Client: The target is the THUMP domain of ribosomal RNA large subunit methyltransferase K/L from Pseudomonas savastanoi pv. phaseolicola: TAYRLCLWSRLANRVLLVLKRFPMKDAEDLYHGVLDVEWQDHLESDGTIAVEFSGHGSGIDNTHFGALKVKDAIVDKLRTPDGERPSVDKINPDLRVHLRLDRGEAILSLDL

The starting antibody Fv, numbered sequentially along its heavy (H:) and light (L:) chains, is: VH: EVKLEESGGGLVQPGGSMKLSCAASGFELAFYQMDWVRQSPEKGLEWVAEIKYYSLNYAIHYAESVKGRFTVSRDDSKSSVYLQMNSLRAEDTGIYYCSGRRVDYWGQGTLVTVSA VL: QVVLTQSPGIMSASPGEKVTITCSASSSVEDVYWFQQKPGTSPKLWIYSTSVLQSGVPARFRGSGSGTSYSLTISRMEAEDAATYYCQQQYSIPYTFGGGTKLEIK

A model of the two together, with the target as the first chain:
Amino acid sequence: TAYRLCLWSRLANRVLLVLKRFPMKDAEDLYHGVLDVEWQDHLESDGTIAVEFSGHGSGIDNTHFGALKVKDAIVDKLRTPDGERPSVDKINPDLRVHLRLDRGEAILSLDL
Amino acid sequence: EVKLEESGGGLVQPGGSMKLSCAASGFELAFYQMDWVRQSPEKGLEWVAEIKYYSLNYAIHYAESVKGRFTVSRDDSKSSVYLQMNSLRAEDTGIYYCSGRRVDYWGQGTLVTVSA
Amino acid sequence: QVVLTQSPGIMSASPGEKVTITCSASSSVEDVYWFQQKPGTSPKLWIYSTSVLQSGVPARFRGSGSGTSYSLTISRMEAEDAATYYCQQQYSIPYTFGGGTKLEIK
């Protein structure tokens, strides 16, 4: 499964591992859909992330706002009881996350 | 539409206790984080506490100034969030707001006055 | 904990003037949130995470900054913009607010 996904992604000039697909009608659906992923399987609480958001619709007409909502969900999931959380690093992140919105469906991926 | 309404404020002596309530409507409280924020002329806006929901194990965080004295709780079946305040001090005086979905929605606030 | 220092504390502006309000953090916070509050009302989220205007916020508002230095700018002051503006960081607990900037119309 991972081998087939990697092969197709290389033909599209990117290596993406799809984590989840979910319907979304608004920013609330986006936030909750991302929040439900077990982010601790992919990133330490003191790690770094970068988020890219592409597409429009579902009440999201600003991709920067969409990327921020995705980032908020990851941070909220990983914040520890003593307040530690992932930081944003746009240049050399530990984890690159991509959210694509296509016809009301969110496709959440890791960019390897 | 989304509506948050705080109640339970009033006058209390130092060392006393008070419980604030926040009634929520227009959204399903069970799926959202809720916060308490207070405001005074001397200190401006101060975040007090957050309480998460079941997907985040109802995790709770407090401002250092209230830790050990205040307890936040929620009852999703009554669409309500509460702030139990004990060992009150003069510096706790202010307007207490609940805010929903982090800071997206705010109630009108309830005034707490701690004075001898 | 992170201290946010807003400047100025109070200012006045005439209609049409450019207004800039600053928010300086004692350590890096990635983003700040901006709130508008008018007398007798609760705060309203005005700018989401540094630069994204909330729905209904006039296009004359702009948020910018990074690291420890952030600002809210009004390109042309309107009478309805008279209010107190607060910045907040949500990077580290406790989530702290700036002291506020009271903006008055001349």

Consultant: All structures and binding changes here are computational predictions, not experimental observations.

Client: The first candidate changes L: isoleucine 93 to leucine, in CDR-L3.

Consultant: L:Ile93 rests against target Arg79. The substitution is predicted to be strongly deleterious, leaving no reliable model of the complex. The contacts don't explain so large an effect.

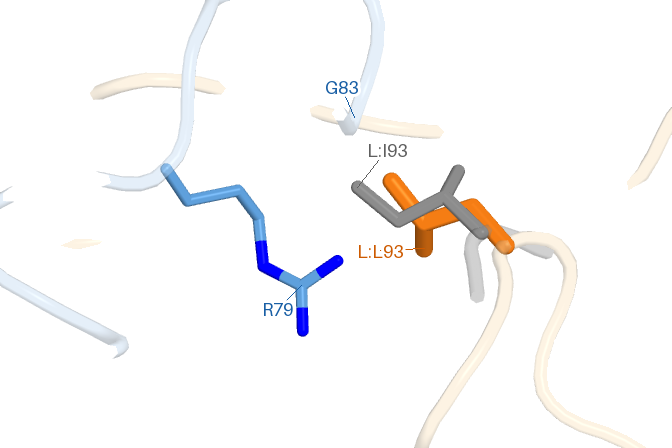
L: isoleucine 93 to leucine near target Arg79 and Gly83, with the old side chain gray, the new one orange and target residues blue. Dashes in these pictures mark polar contacts in a single prediction; the text goes by what most predictions agree on, which may be fewer bonds.

Client: What about H: tyrosine 53 to histidine, in CDR-H2?

Consultant: H:Tyr53 lies against target His32 and Leu35. This candidate ranks better and becomes the parent sequence. Histidine keeps the His32 contact and hydrogen-bonds to target Tyr31, which may favor the smaller polar ring. Other contacts shift too, including a new salt bridge from H:Arg102 to target Asp72.

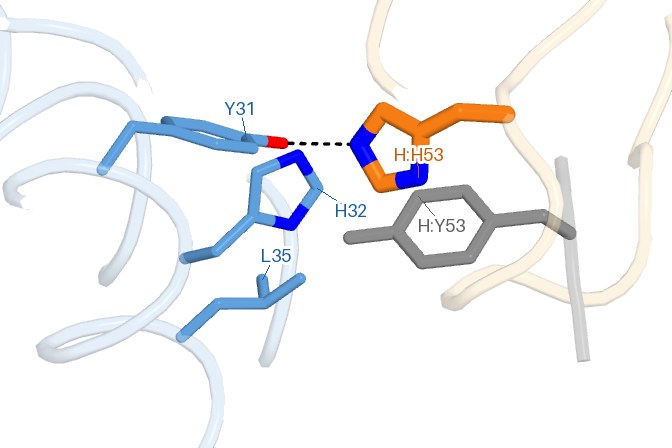
H: tyrosine 53 to histidine beside target Tyr31, His32 and Leu35.

Client: And L: tyrosine 48 to glycine, in the framework?

Consultant: L:Tyr48 hydrogen-bonds to target Asn62 and covers Phe65 and Leu68. The change is predicted to be neutral, so the parent sequence stays. Glycine makes no lasting contact, but L:Val52 reaches target Phe65, perhaps compensating.

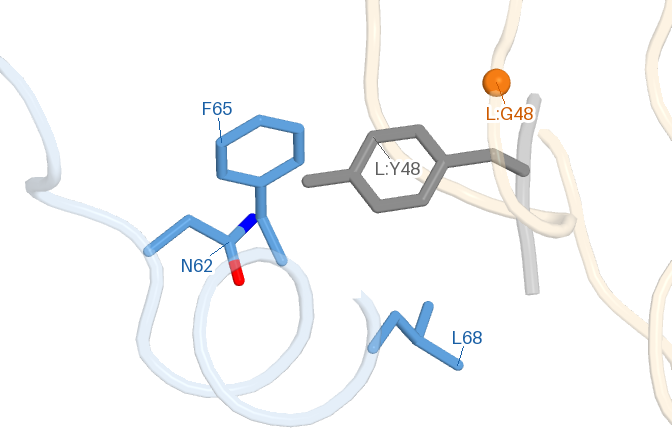
L: tyrosine 48 to glycine near target Asn62, Phe65 and Leu68.

Client: How does H: arginine 102 to lysine fare?

Consultant: This CDR-H3 arginine forms salt bridges with target Asp72 and Asp76. The candidate scores level with the parent sequence and is set aside. Lysine holds neither bridge, though its charge may still suit this acidic patch.

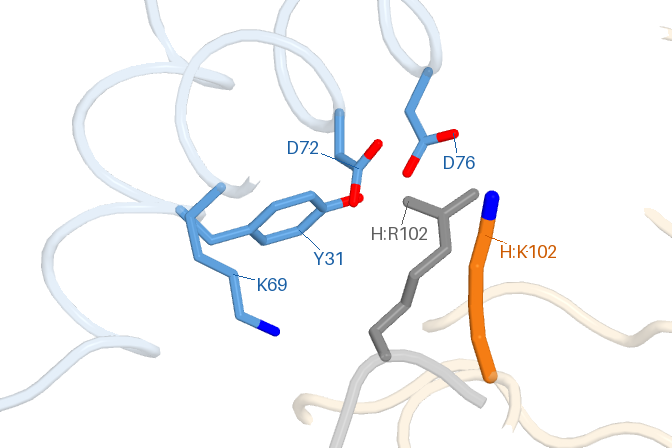
H: arginine 102 to lysine with target Tyr31, Lys69, Asp72 and Asp76.

Client: Next is L: tyrosine 91 to leucine, in CDR-L3.

Consultant: L:Tyr91 leans on target Arg85, makes a backbone hydrogen bond to it, and hydrogen-bonds to Ser87. Leucine is predicted to bind far worse, with no dependable binding arrangement. This polar loop probably favors tyrosine's flat ring and hydroxyl.

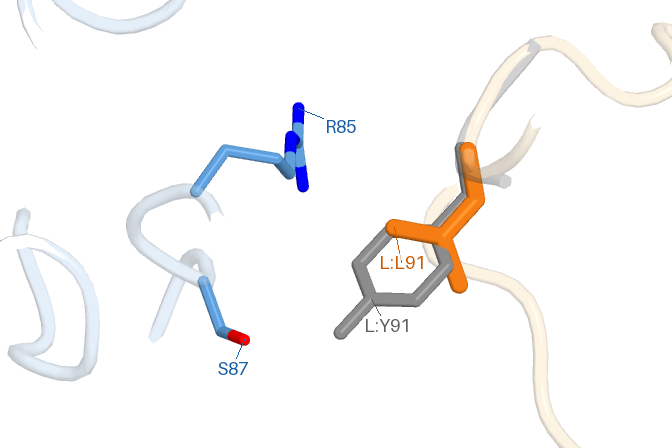
L: tyrosine 91 to leucine beside target Arg85 and Ser87.

Client: What of H: leucine 56 to tyrosine, in CDR-H2?

Consultant: H:Leu56 nestles against target Leu35 and Asp76. Tyrosine ranks much worse, and the antibody cannot be placed with confidence. The ring may be too bulky for this spot.

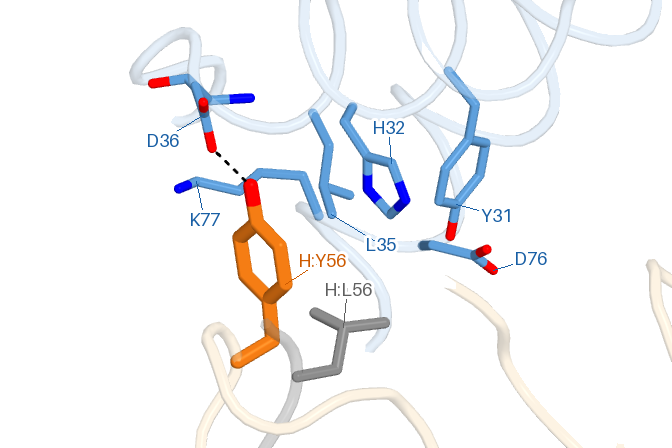
H: leucine 56 to tyrosine among target Tyr31, His32, Leu35, Asp36, Asp76 and Lys77.

Client: And L: glutamate 30 to methionine, in CDR-L1?

Consultant: L:Glu30 forms a salt bridge with target Arg85, contacts Ser87 and Val88, and hydrogen-bonds to the Val88 backbone. Methionine scores far below the parent sequence, without a trustworthy complex. The likely cost is the carboxylate, which supplies both polar interactions.

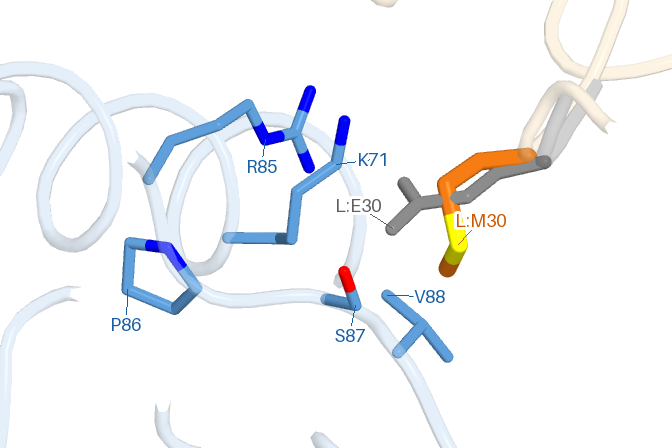
L: glutamate 30 to methionine, overlaid on the earlier complex, with target Lys71, Arg85, Pro86, Ser87 and Val88.

Client: Suppose we change L: tyrosine 91 to isoleucine.

Consultant: That replaces the ring engaging target Arg85 and Ser87, and is predicted to be deleterious. Isoleucine only grazes target Arg79 and Arg85. As with leucine, an aliphatic group seems a poor stand-in for tyrosine's surface and hydrogen bonding.

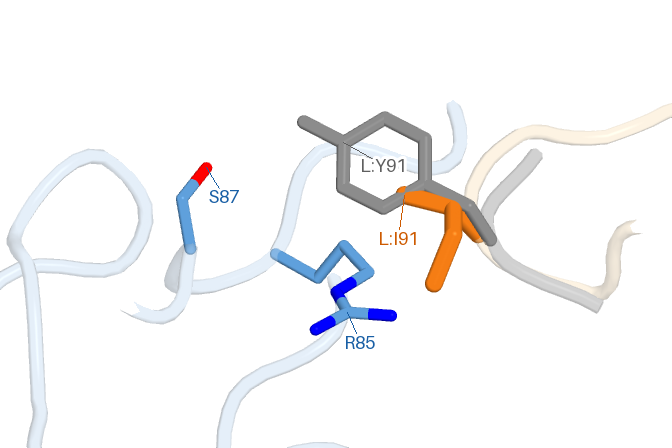
L: tyrosine 91 to isoleucine near target Arg85 and Ser87.

Client: How about H: serine 55 to histidine?

Consultant: This CDR-H2 serine just brushes target His32 and Leu35. The candidate ranks about the same and is not kept. Histidine settles against His32, while L:Tyr48 loses its hydrogen bond to target Asn62, so the changes may cancel.

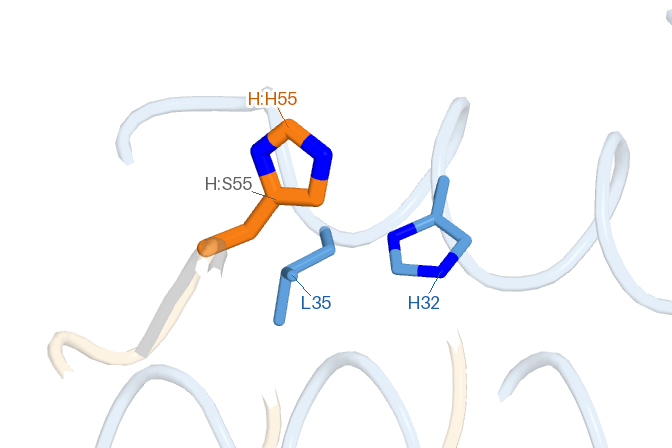
H: serine 55 to histidine beside target His32 and Leu35.

Client: What happens with L: isoleucine 93 to serine?

Consultant: Isoleucine's contact is with target Arg79. The substitution is predicted to be neutral and isn't carried forward. Serine has no persistent target contact, suggesting that this packing contributes little.

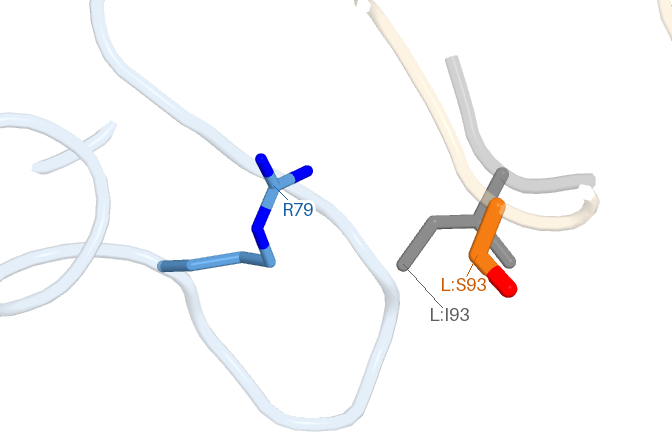
L: isoleucine 93 to serine near target Arg79.

Client: And L: glutamate 30 to tyrosine?

Consultant: Glutamate holds target Arg85 and the Val88 backbone. Tyrosine is predicted to bind much worse. The antibody docks differently, with the ring against target Pro23 and Lys25, hydrogen-bonding to the backbones of Met24 and Gly104. Losing the acid plausibly unseats the original arrangement.

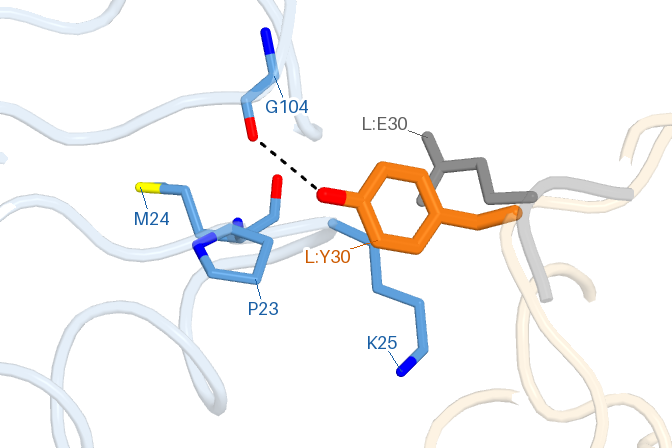
L: glutamate 30 to tyrosine, with the old binder overlaid on the new arrangement, near target Pro23, Met24, Lys25 and Gly104.

Client: What about L: glutamate 30 to aspartate?

Consultant: The same links to target Arg85, Ser87 and Val88 are at stake. This candidate scores above the parent sequence and replaces it. Aspartate preserves them all, so the contacts don't explain the gain, though a shorter acid may lose less flexibility on binding.

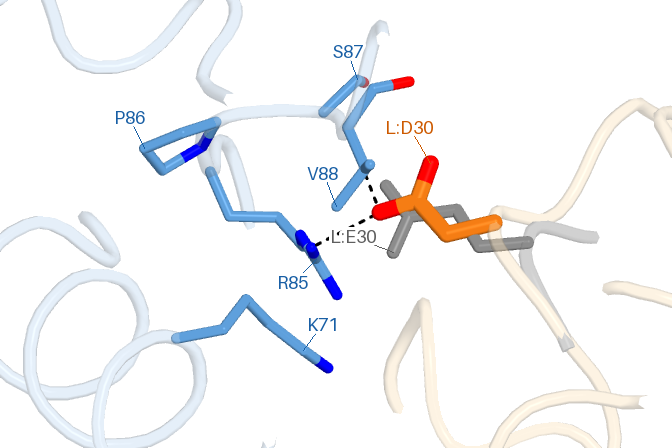
L: glutamate 30 to aspartate with target Lys71, Arg85, Pro86, Ser87 and Val88.

Client: Now H: glutamate 28 to asparagine, in CDR-H1.

Consultant: H:Glu28 has no stable contact with the target. Predicted binding is essentially unchanged, and the parent sequence stands. Asparagine makes none either, so the position probably lies outside the interface.

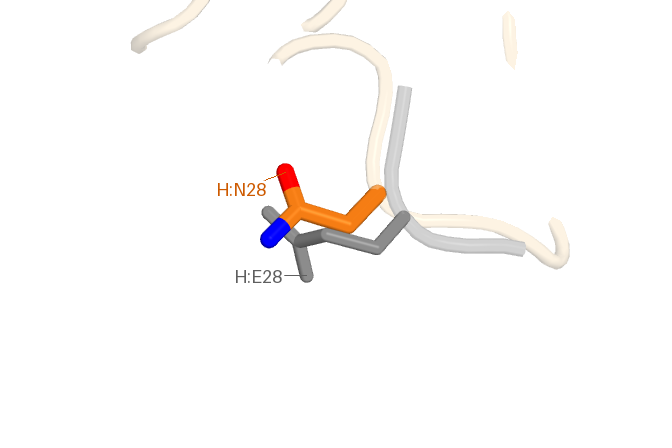
H: glutamate 28 to asparagine, with no target residue close enough to draw.

Client: How does L: tyrosine 48 to proline do?

Consultant: In this parent sequence, L:Tyr48 sits on target Phe65 and Leu68. Proline ranks worse. It merely skims Leu68, and although L:Asp31 gains a salt bridge to target Lys71, L:Tyr91 loses its backbone bond to target Arg85. Since glycine is tolerated, proline's backbone constraint is a likelier cause than the missing ring.

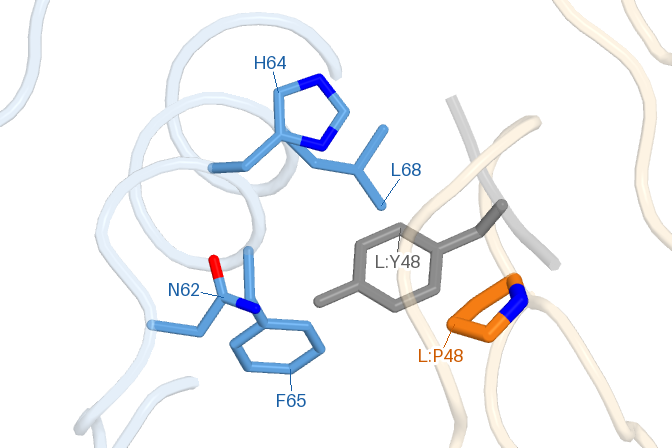
L: tyrosine 48 to proline near target Asn62, His64, Phe65 and Leu68.

Client: And H: leucine 56 to isoleucine?

Consultant: Leucine touches both target Leu35 and Asp76. The swap is predicted to be highly deleterious. Isoleucine keeps only Leu35. Taken with the tyrosine result, this suggests that the site needs leucine's shape as well as its hydrophobicity.

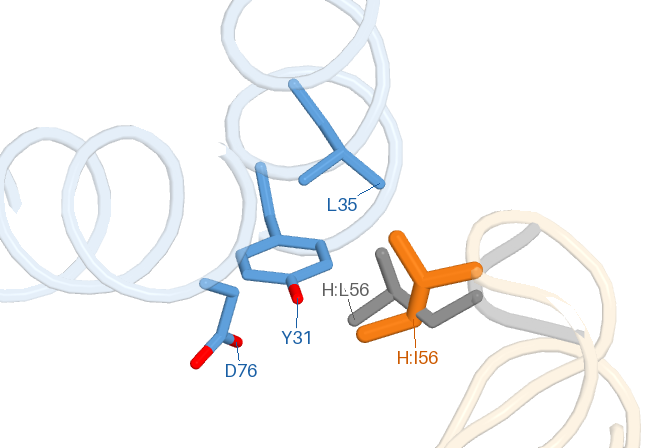
H: leucine 56 to isoleucine beside target Tyr31, Leu35 and Asp76.

Client: What of L: isoleucine 93 to tyrosine?

Consultant: Again, the old contact is target Arg79. Tyrosine scores on a par with the parent sequence and is not adopted. It also rests on Arg79. The position appears to accept both small and large residues, leaving the leucine result unexplained.

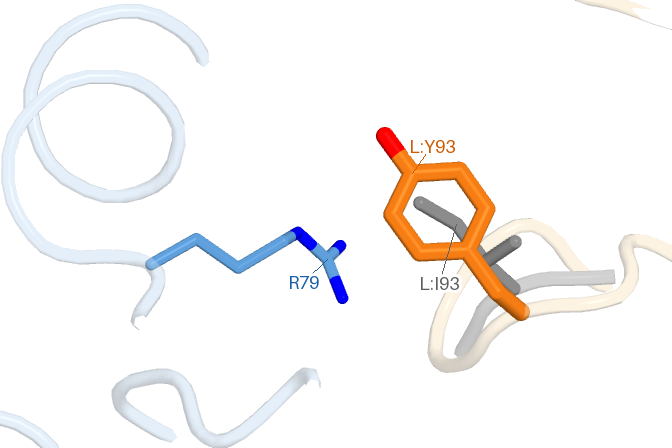
L: isoleucine 93 to tyrosine beside target Arg79.

Client: Consider L: valine 52 to glycine, in CDR-L2.

Consultant: L:Val52 presses against target His64. The substitution is predicted to be beneficial and enters the parent sequence. Glycine hardly reaches His64, but L:Ser49 now contacts that histidine and hydrogen-bonds to it, including through the backbone. Removing the valine seems to make room for this polar pairing.

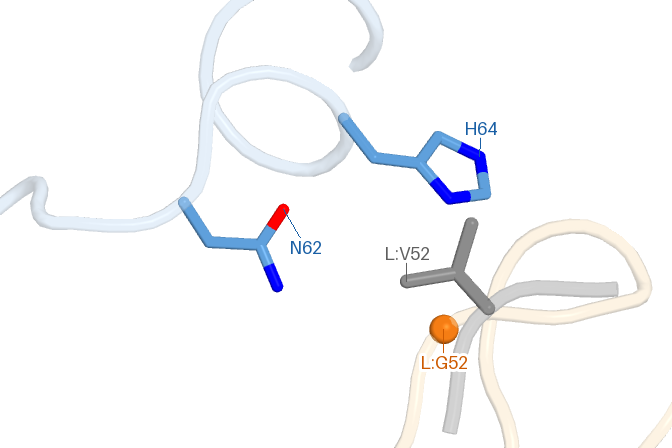
L: valine 52 to glycine near target Asn62 and His64.

Client: And L: aspartate 31 to arginine, in CDR-L1?

Consultant: L:Asp31 makes only glancing contact with target Leu68 and Lys71. Arginine ranks far worse and yields no convincing complex. A long, positive side chain may crowd the interface or be repelled by Lys71.

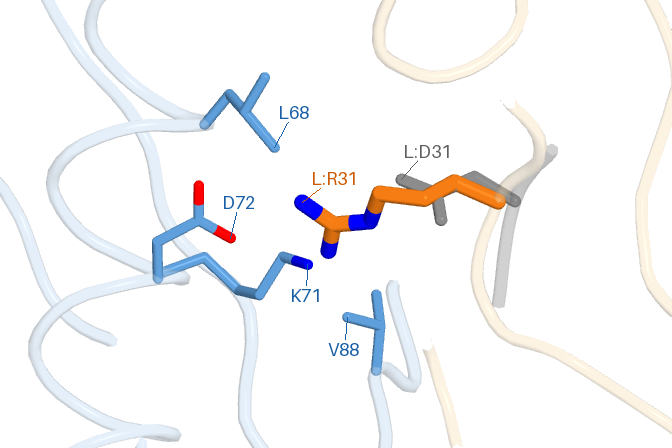
L: aspartate 31 to arginine, overlaid on the earlier complex, with target Leu68, Lys71, Asp72 and Val88.

Client: Which design is best overall?

Consultant: The one combining H: tyrosine 53 to histidine, L: glutamate 30 to aspartate and L: valine 52 to glycine. It is predicted to bind far better than the start, with a confidently modelled interface. Its sequence is: VH: EVKLEESGGGLVQPGGSMKLSCAASGFELAFYQMDWVRQSPEKGLEWVAEIKHYSLNYAIHYAESVKGRFTVSRDDSKSSVYLQMNSLRAEDTGIYYCSGRRVDYWGQGTLVTVSA VL: QVVLTQSPGIMSASPGEKVTITCSASSSVDDVYWFQQKPGTSPKLWIYSTSGLQSGVPARFRGSGSGTSYSLTISRMEAEDAATYYCQQQYSIPYTFGGGTKLEIK

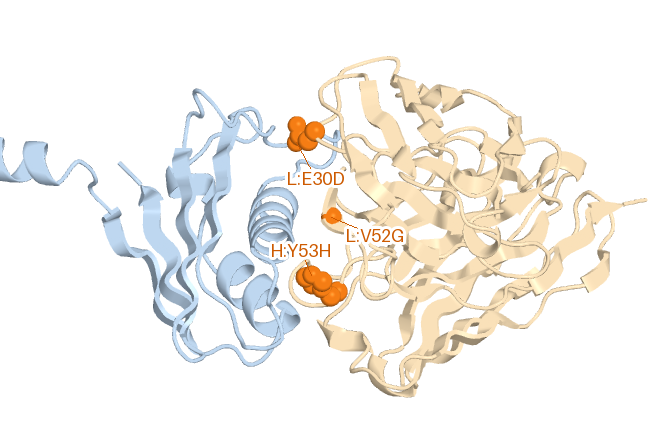
The final complex, with the target pale blue, the binder pale orange and side chains that differ from the start as orange spheres.

Client: So what does this target want from a binder?

Consultant: At the target loop from Arg85 to Val88, the predictions favor an acid at L:30, preferably aspartate, and tyrosine at L:91. On the helices, they favor H:His53 hydrogen-bonding to target Tyr31, H:Leu56 against target Leu35 and Asp76, and glycine at L:52, which apparently lets L:Ser49 reach target His64.

The modelled interface also pairs H:Lys52, H:Arg101 and H:Arg102 with the target's acidic Glu28, Asp72 and Asp76. Of those binder residues, only H:Arg102 is varied, and lysine does about as well. H:28 and H:55 also tolerate their substitutions.

The predictions argue against uncharged replacements at L:30, leucine or isoleucine at L:91, tyrosine or isoleucine at H:56, and arginine at L:31. They also disfavor proline at L:48 and leucine at L:93, although both positions accept other changes.